# A minibinder on the surface of flavin reductase

The surface we are looking at belongs to an NADH-dependent flavin reductase from Pseudomonadota. It consists of neighboring strands with exposed nonpolar side chains, bordered by a glycine-rich loop and a short stretch of helix. A 71-residue minibinder covered it with strands and a helix of its own.

Target sequence: MGMSDSVAFKTAMRRVPAPVTVISAAHRGERRGLTATAVCSVSAEPPQLLVCVNKRVRAHDAIGLAGYFGVNYLSHGQADVAHAFSSPSGAPGARFETGDWTEGETGAPLLRDALATFECRVVQAVDGGTHTLYIGEIVGMTDRDDLSLLYKSGLFSAA

Starting binder: SKKEVDVVYELIYDEDGDLMFASFQIEIVTTDEETGEVVVLENTMNVPFPGYTDGDVEKFYKKLKEVLLNA

A model of the two together, with the target as the first chain:
């Protein structure tokens, strides 16, 4: 059986760690967020991101009703933030007690020390069945020189 | 402009055989038909599907391709 180097490379790339984000939104003073790797760059001009949000999570309705959201790429030292936004929460807003959160021009919560933040205006929301596909045009951004937090097969690491 | 979208995915299951997530490999190639300029966007996007079926992922995949082509 002959396999090309391309097939072996593509197989290995499927195992490549994914950057960890928190997708954040606020509606009527209630901040919501979730840890996610379901983020995709979909356009450079205009600059746009796609995020996939399970219809059952609280952040889903917050994004749709607010019309804005933040994408906060975590730095390697922010695994505690990743954990807080992927674990069950007892009280509204309790997740935001982990991390240094500010407010963007849209009202979206943004993580001050994130590796990068993208403040997005929702320009499209598409019914994907189990998830809504939100496309956001980037209206503000920050970045800093640090190592990213990566997620692979249930494990966090740094790169 | 002309846009080409290639999406493939792999299903990842837990040790009990239950679906955990789908890992999508996405390539978007945009060519400006007036200038010939080409932009390539490549992404890995991992989408959780806890409590969902392979068929749910297939439906999602079809919608994802449609959205990416029209974005």
């Amino acid at each position: 059986m002959g396999m090309s180097d391309s097939v072996a490379f593509k197989t290995a790339m499927r195992r490549v760690p994914a950057p960890v984000t928190v997708i954040s939104a606020a509606h009527r003073g209630e901040r919501r967020g979730l840890t996610a790797t379901a983020v995709c760059s979909v356009s450079a001009e205009p600059p746009q991101l796609l995020v996939c949000v399970n219809k059952r999570v609280r952040a889903h309705d917050a994004i749709g009703l607010a019309g804005y959201f933040g994408v906060n790429y975590l730095s390697h030292g922010q695994a505690d933030v990743a954990h807080a936004f992927s674990s069950p929460s007892g009280a509204p807003g309790a997740r935001f007690e982990t991390g240094d959160w500010t407010e963007g021009e849209t009202g979206a919560p943004l993580l001050r020390d994130a590796l990068a933040t993208f403040e997005c205006r929702v320009v499209q929301a598409v019914d994907g069945g189990t998830h809504t596909l939100y496309i956001g045009e980037i209206v503000g951004m920050t970045d800093r020189d640090d190592l990213s937090l990566l997620y692979k097969s249930g494990l966090f690491s740094a790169a | 402009s002309k846009k080409e979208v290639d999406v493939v995915y792999e299903l990842i299951y837990d040790e009990d055989g239950d679906l955990m997530f789908a890992s999508f490999q996405i390539e978007i190639v945009t060519t400006d038909e007036e200038t010939g300029e080409v932009v390539v966007l490549e992404n890995t996007m991992n989408v959780p599907f806890p409590g969902y079926t392979d068929g749910d992922v297939e439906k999602f995949y079809k919608k994802l391709k449609e959205v990416l082509l029209n974005a």

The binder's third strand ran along target residues T37 to S41, with N46 making backbone hydrogen bonds, while its helix lay over the target's V126, L133 and I135. All structures here were predicted, and the effect of every substitution was computed rather than measured.

Each mutant was built on the best design so far, which I will call the baseline. Substitutions always refer to the binder.

## V8D and V47N

We begin on the binder's strands, where V8 grazed the target's R14 and V47 rested against its A38, C52 and H131. The complex with the V8D, V47N mutant was predicted to be weaker than the baseline's. N47 hydrogen-bonded to H131 but left C52, and D8 made no lasting contact. A polar amide may be a poor fit for this partly nonpolar spot.

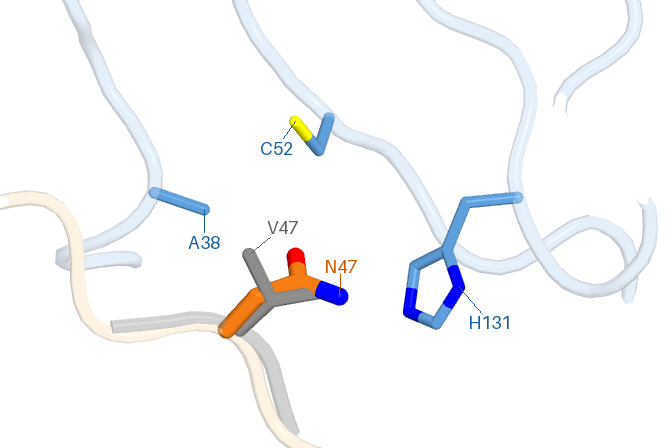
V47N beside target A38, C52 and H131, with the old side chain gray, the new one orange and target residues blue. Throughout, dashed lines are the polar contacts of just the one model drawn; a bond that most other predictions lack is treated as absent in the text.

## V47N and L64M

V47N came up again, now with L64M, at a helix position that only brushed the target's L50 and L133. The computed effect on binding was strongly negative, and the mutant could not be placed with confidence. The shared asparagine is a natural suspect, though it was never tested alone.

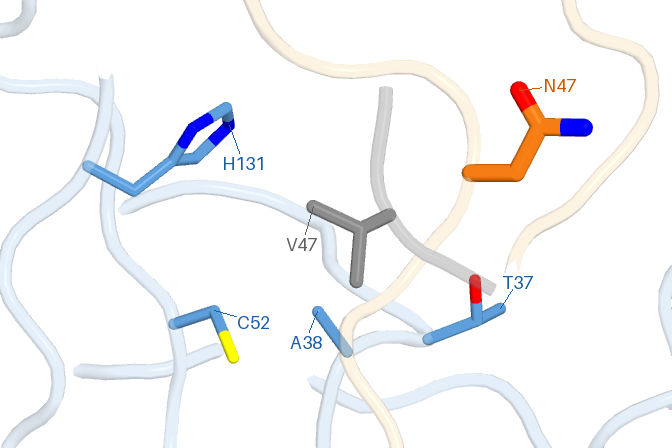
V47N, overlaid on the baseline's pose, near target T37, A38, C52 and H131.

## L64F and V67L

Next, L64 and V67 both grew; the valine had sat on the target's V126, L133 and I135. With these substitutions, predicted affinity fell. Both new side chains packed on L50 and L133, but the binder's V47 lost target A38 and its K63 lost V126. Extra bulk under the helix may have shifted the rest of the interface.

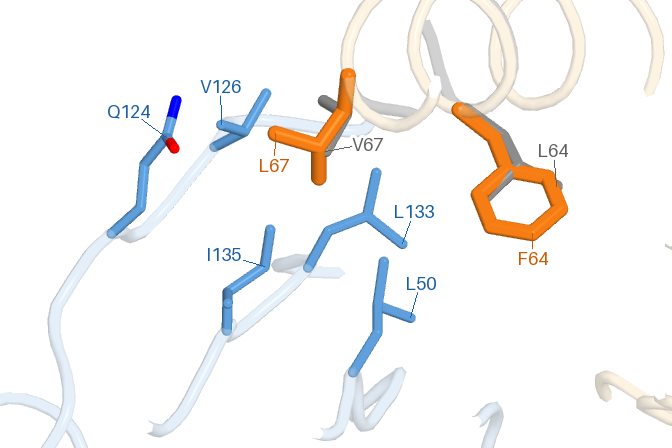
V67L and L64F with target L50, Q124, V126, L133 and I135.

## Q25E and K63H

The binder's Q25, on its second strand, lay against target R14, and K63, in the helix, against V126 and G128. Q25E and K63H left the modelled hold looser. H63 kept G128 and hydrogen-bonded to the backbone of D127, but gave up V126. E25 drifted from R14 despite their opposite charges, so the new bond may not have repaid the lost packing.

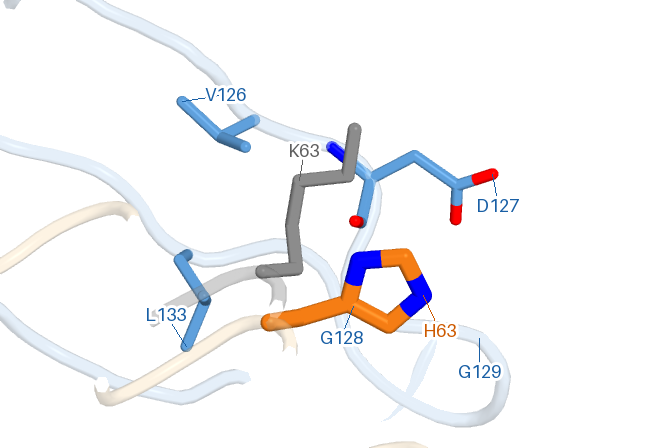
K63H with target V126, D127, G128, G129 and L133.

## I28Y and M45A

Now consider M45, which reached from the binder's third strand across target A38, V39, C40, L50 and C52. It became alanine, while I28, on target V42, became tyrosine. The complex was predicted to be far weaker, with no reliable arrangement. Alanine would leave much of the methionine's space empty, although the tyrosine may also have interfered.

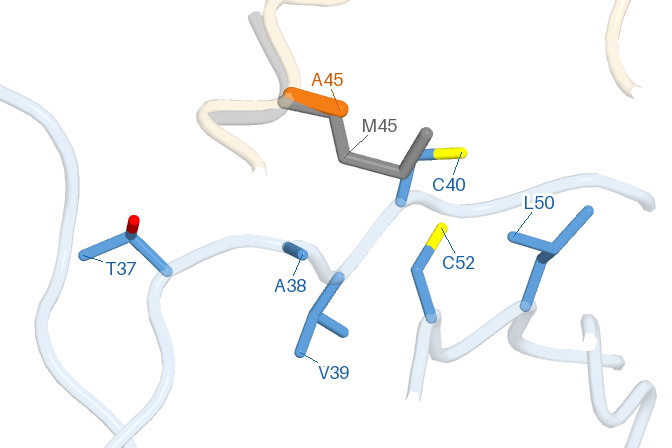
M45A with target T37, A38, V39, C40, L50 and C52.

## I28H and V67Q

Here polar residues replaced I28, beside the target's V42, and V67, on its V126, L133 and I135. The predicted effect was sharply negative, and the binder found no convincing position. Burying polar groups against such greasy neighbors probably costs hydrogen bonds to water with little in return.

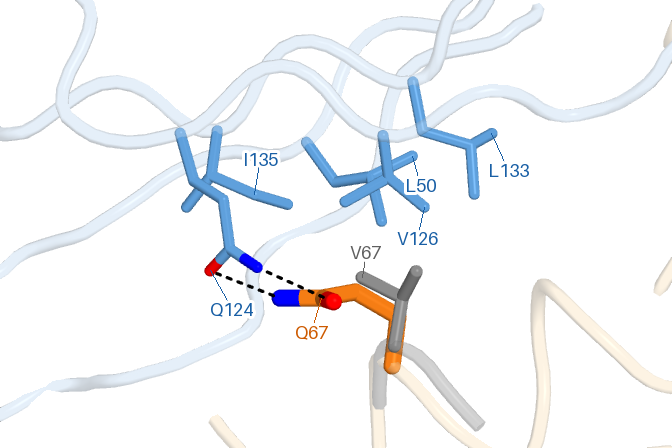
V67Q with target L50, Q124, V126, L133 and I135.

## V47A and A71R

This mutant trimmed V47, which contacted target A38, C52 and H131, and lengthened the terminal A71, which skimmed I135. Computed affinity dropped steeply. R71 packed on I135 and hydrogen-bonded to the target's Q48 and Q124, but A47 merely grazed A38, and the binder's M45 lost L50. Bonds at the rim apparently could not replace central packing.

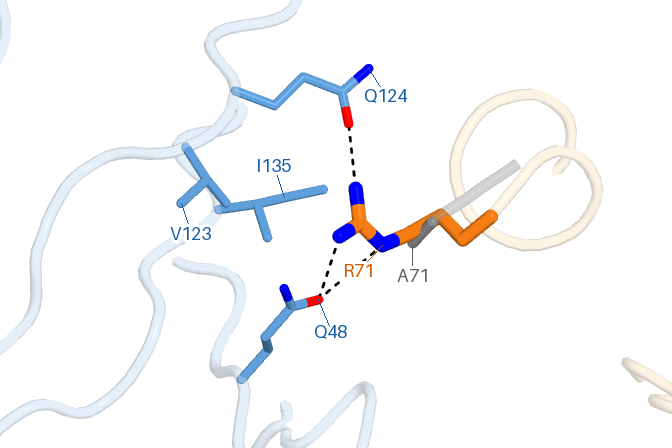
A71R with target Q48, V123, Q124 and I135.

## V8T and N43Q

V8, at the fringe of target R14, changed together with N43, which lay on target C40 and S41 and hydrogen-bonded to the S41 backbone. V8T and N43Q tightened the predicted hold, and this mutant became the baseline. Q43 kept the asparagine's contacts, and T8 had no stable partner. Glutamine's reach or threonine's liking for strands might have helped, but the contacts offer no clear explanation.

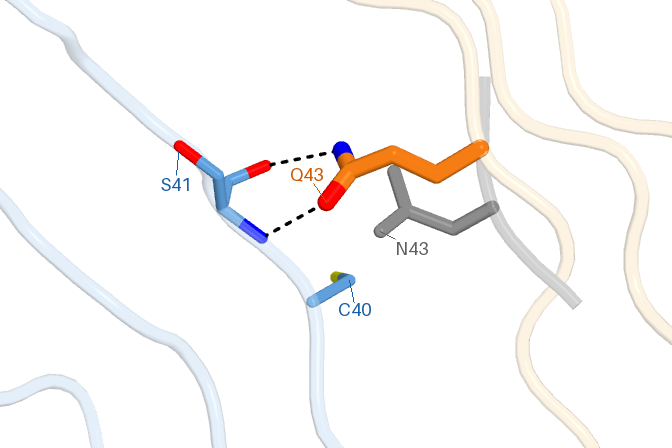
N43Q with target C40 and S41.

## E10T and L68Y

In this baseline, the binder's E10 had no persistent contact, and L68, near the helix's end, rested on target V42. The E10T, L68Y mutant was predicted to bind less tightly. T10 hydrogen-bonded to target R14, while Y68 added L50 and a bond to the S41 backbone. However, the binder's I28 and L41 came away from V42, perhaps displaced by the ring.

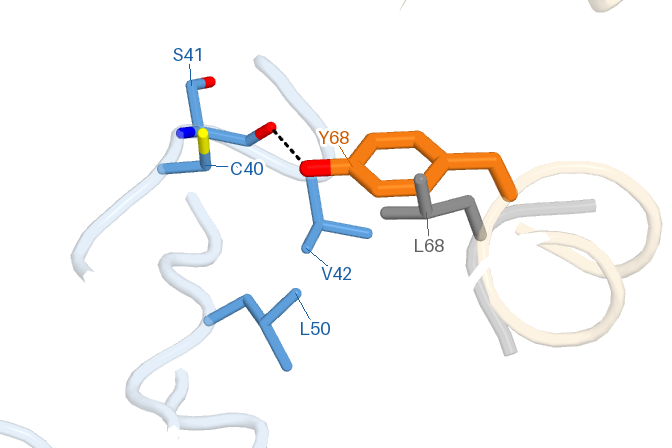
L68Y with target C40, S41, V42 and L50.

## F60T and V67I

Back in the helix, F60 covered the target's C52, G128, H131 and L133, and V67 touched V126 and I135. The computed effect of F60T and V67I was positive, and both were carried forward.

T60 traded the ring's packing for a hydrogen bond to the G128 backbone. I67 extended to L50 and L133, and the binder's Y52 gained target N54. A smaller residue may have let the helix settle against the loop. I28 and L41 left V42 here too, so that loss alone is unlikely to explain the previous result.

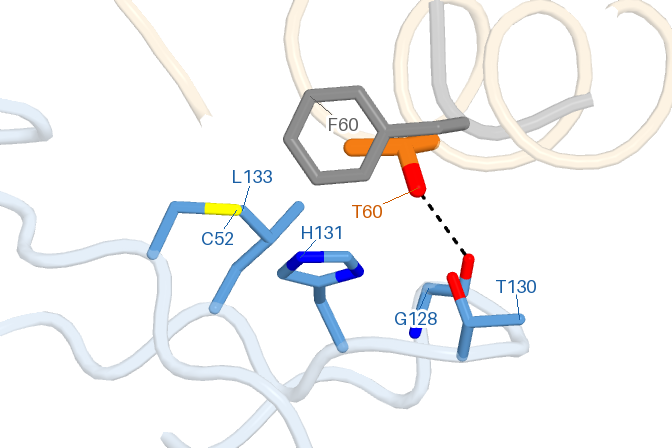
F60T with target C52, G128, T130, H131 and L133.

## D14E and Y52K

Turning to the binder's loops, D14 had no regular partner, whereas Y52 hydrogen-bonded to target N54 and R56 and also packed on T130 and H131. With D14E and Y52K, predicted affinity plunged, and no dependable pose emerged. Lysine probably could not replace the ring, and would bring positive charge close to R56.

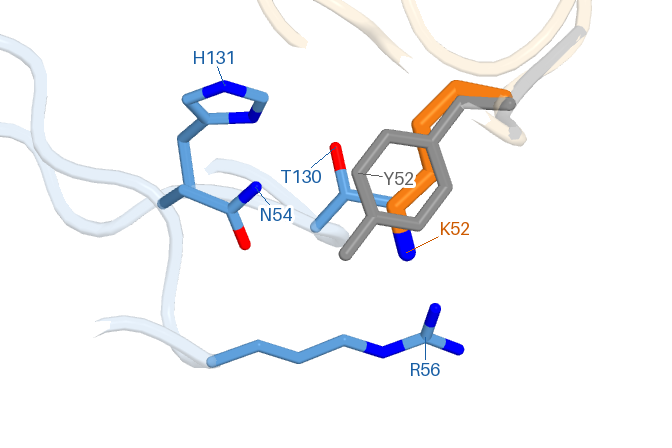
Y52K, overlaid on the baseline's pose, near target N54, R56, T130 and H131.

## E10N and I67V

E10N altered a residue that now brushed target M13, and I67V restored valine over L50, V126, L133 and I135. The modelled hold stayed about as it was, and the baseline was retained. N10 packed on target R14, while V67 kept only V126 and I135. Isoleucine's additional reach therefore seems dispensable, unless N10 compensated.

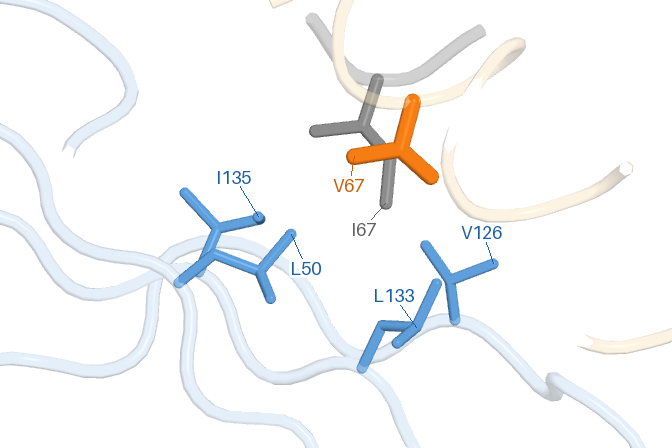
I67V with target L50, V126, L133 and I135.

## F49Q and K59T

Both of these positions faced the target's glycine-rich loop, F49 against H131 and K59 along G128 and G129. The mutant complex was predicted to be less tight than the baseline's. Q49 and T59 made only glancing contact, suggesting that a flat ring or a long side chain covers this loop better.

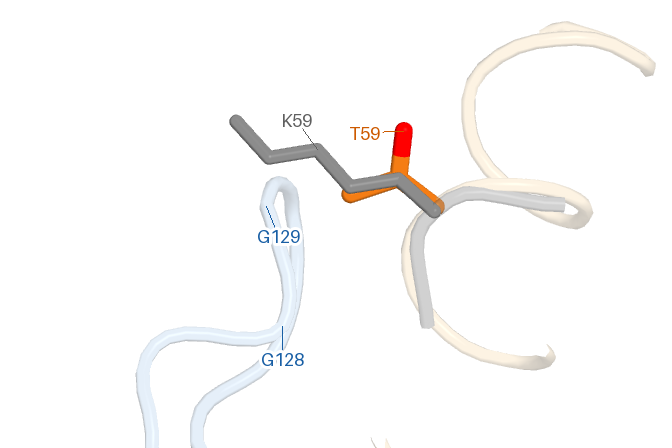
K59T with target G128 and G129.

## I12R and T60R

Arginine then replaced I12, which grazed target R14, and T60, which bonded to the G128 backbone. The predicted effect was heavily negative, leaving the binder's placement uncertain. R12 might be repelled by R14. Position 60 had once held phenylalanine, so any trouble there may involve charge or length more than bulk.

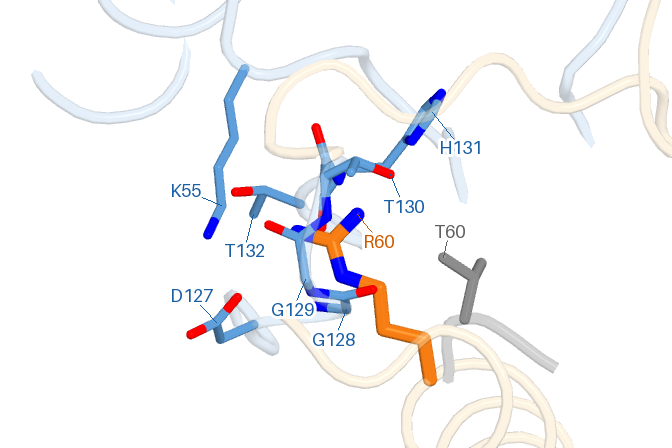
T60R, overlaid on the baseline's pose, near target K55, D127, G128, G129, T130, H131 and T132.

## E10Q and Q43T

This pair changed E10, just touching target M13, and Q43, which lay on C40 and bonded to S41. Computed affinity fell a long way. Q10 met the target's K10, while T43 kept C40 but lost S41 altogether. Asparagine and glutamine had both reached that backbone, and threonine was probably too short.

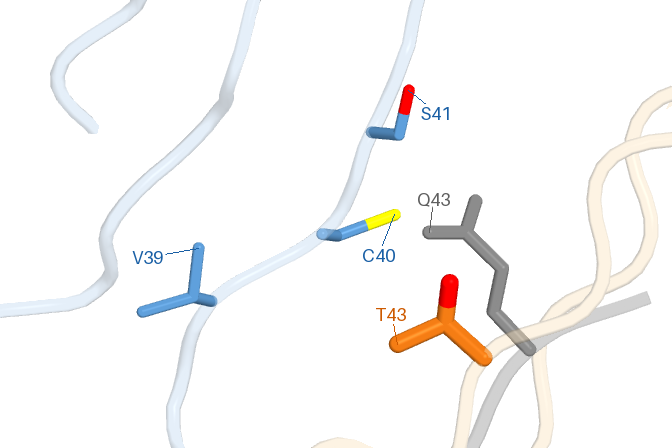
Q43T with target V39, C40 and S41.

## F21Y and K63A

The binder's F21 made no sustained contact, and K63 leaned on target V126. F21Y and K63A left the predicted hold essentially unchanged, so neither was kept. Y21 stayed off the target. A63 only skimmed it, but T60 gained a backbone-to-backbone bond with G128, which may have offset the lost packing.

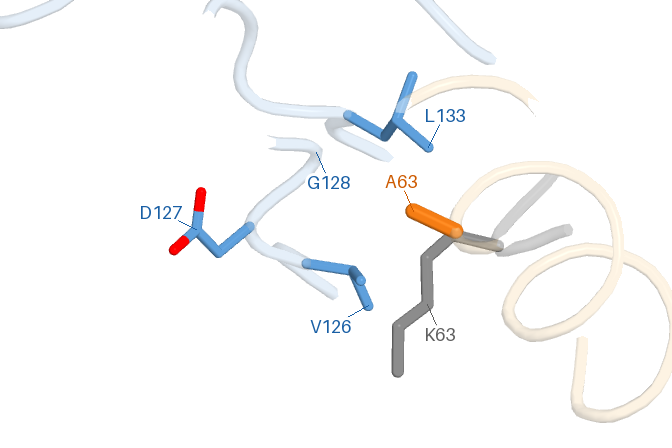
K63A with target V126, D127, G128 and L133.

## I26V and M45F

I26, against target C40, shrank to valine, while M45, spanning A38, V39, C40 and L50, became phenylalanine. This mutant was predicted to bind far less tightly. V26 retained C40, but F45 no longer reached L50. A rigid ring may be unable to follow the contour that flexible methionine fits.

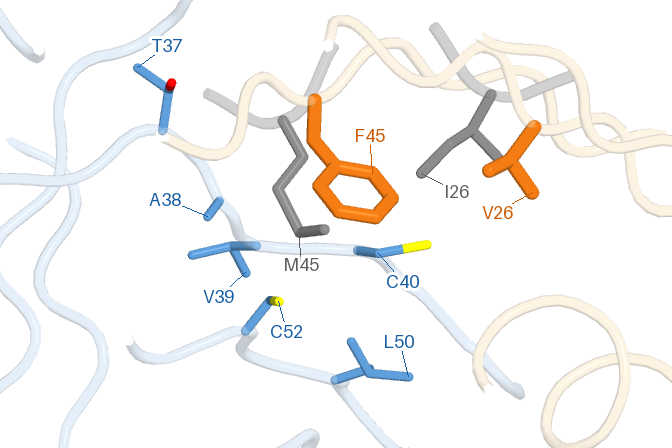
M45F and I26V with target T37, A38, V39, C40, L50 and C52.

## Y13D and M45S

The same methionine became serine, alongside Y13D at a strand position barely in reach of target R14. The computed effect was severely negative, with no trustworthy pose. Serine would leave the nonpolar patch unfilled, and aspartate might also have unsettled the binder's strand.

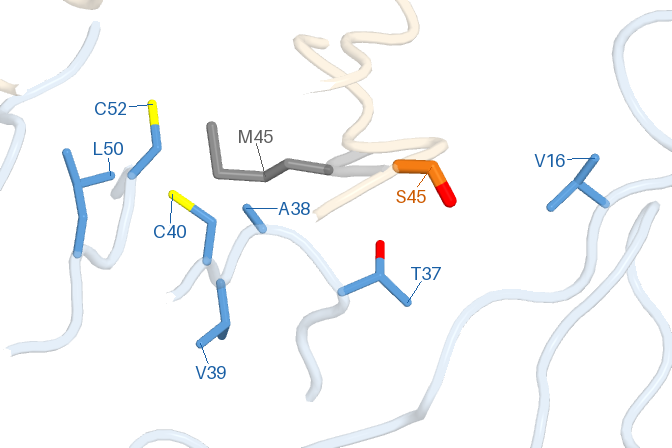
M45S, overlaid on the baseline's pose, near target V16, T37, A38, V39, C40, L50 and C52.

## K3R and F49Y

K3, on the binder's first strand, had no consistent contact, and F49 lay on target H131. With K3R and F49Y, predicted affinity rose, and both were kept. R3 hydrogen-bonded to the backbone of target V42, and Y49 preserved the ring contact with H131. The new bond is a plausible cause, though the substitutions were not separated.

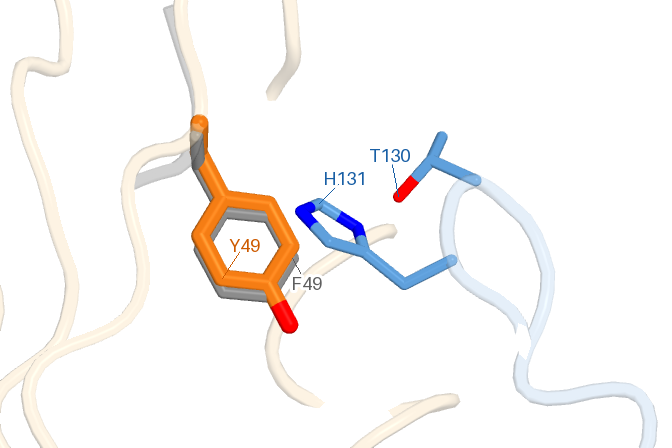
F49Y with target T130 and H131.

## What this target wants

That last mutant was the best overall, carrying K3R, V8T, N43Q, F49Y, F60T and V67I. Its interface was modelled with confidence, and it was predicted to bind far better than the starting design.

Final binder: SKREVDVTYELIYDEDGDLMFASFQIEIVTTDEETGEVVVLEQTMNVPYPGYTDGDVEKTYKKLKEILLNA

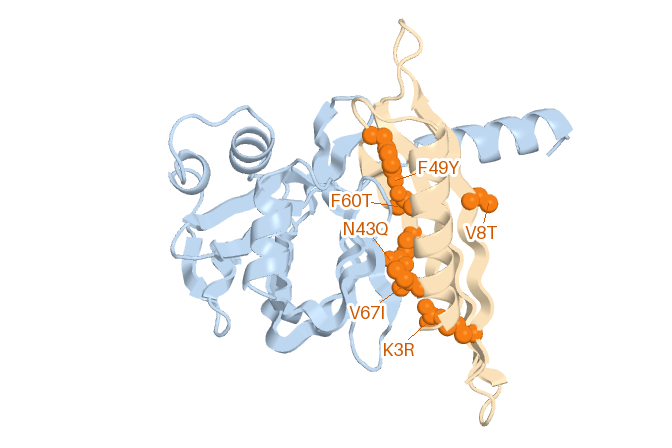
The final complex, with the target pale blue, the binder pale orange and side chains that differ from the start shown as orange spheres.

Because substitutions came in pairs, lessons about single positions remain inferences. The predictions favor a binder strand that pairs with target T37 and A38 through N46, with flexible methionine at 45, nonpolar valine at 47 and an amide at 43 long enough to reach the S41 backbone.

Around the target's H131, N54 and R56, they favor aromatic rings at binder positions 49 and 52. In the helix, they favor threonine at 60 to meet the G128 backbone, and isoleucine or valine at 67 over V126 and I135. Arginine at 3 can add a bond to the V42 backbone.

They disfavor shrinking or stiffening residue 45, polar side chains at 47 or 67, positive charge at 52 or 60, and crowding the helix face around 64 and 68. Above all, the predictions favor preserving the central fit, since new hydrogen bonds repeatedly failed to make up for disturbing it.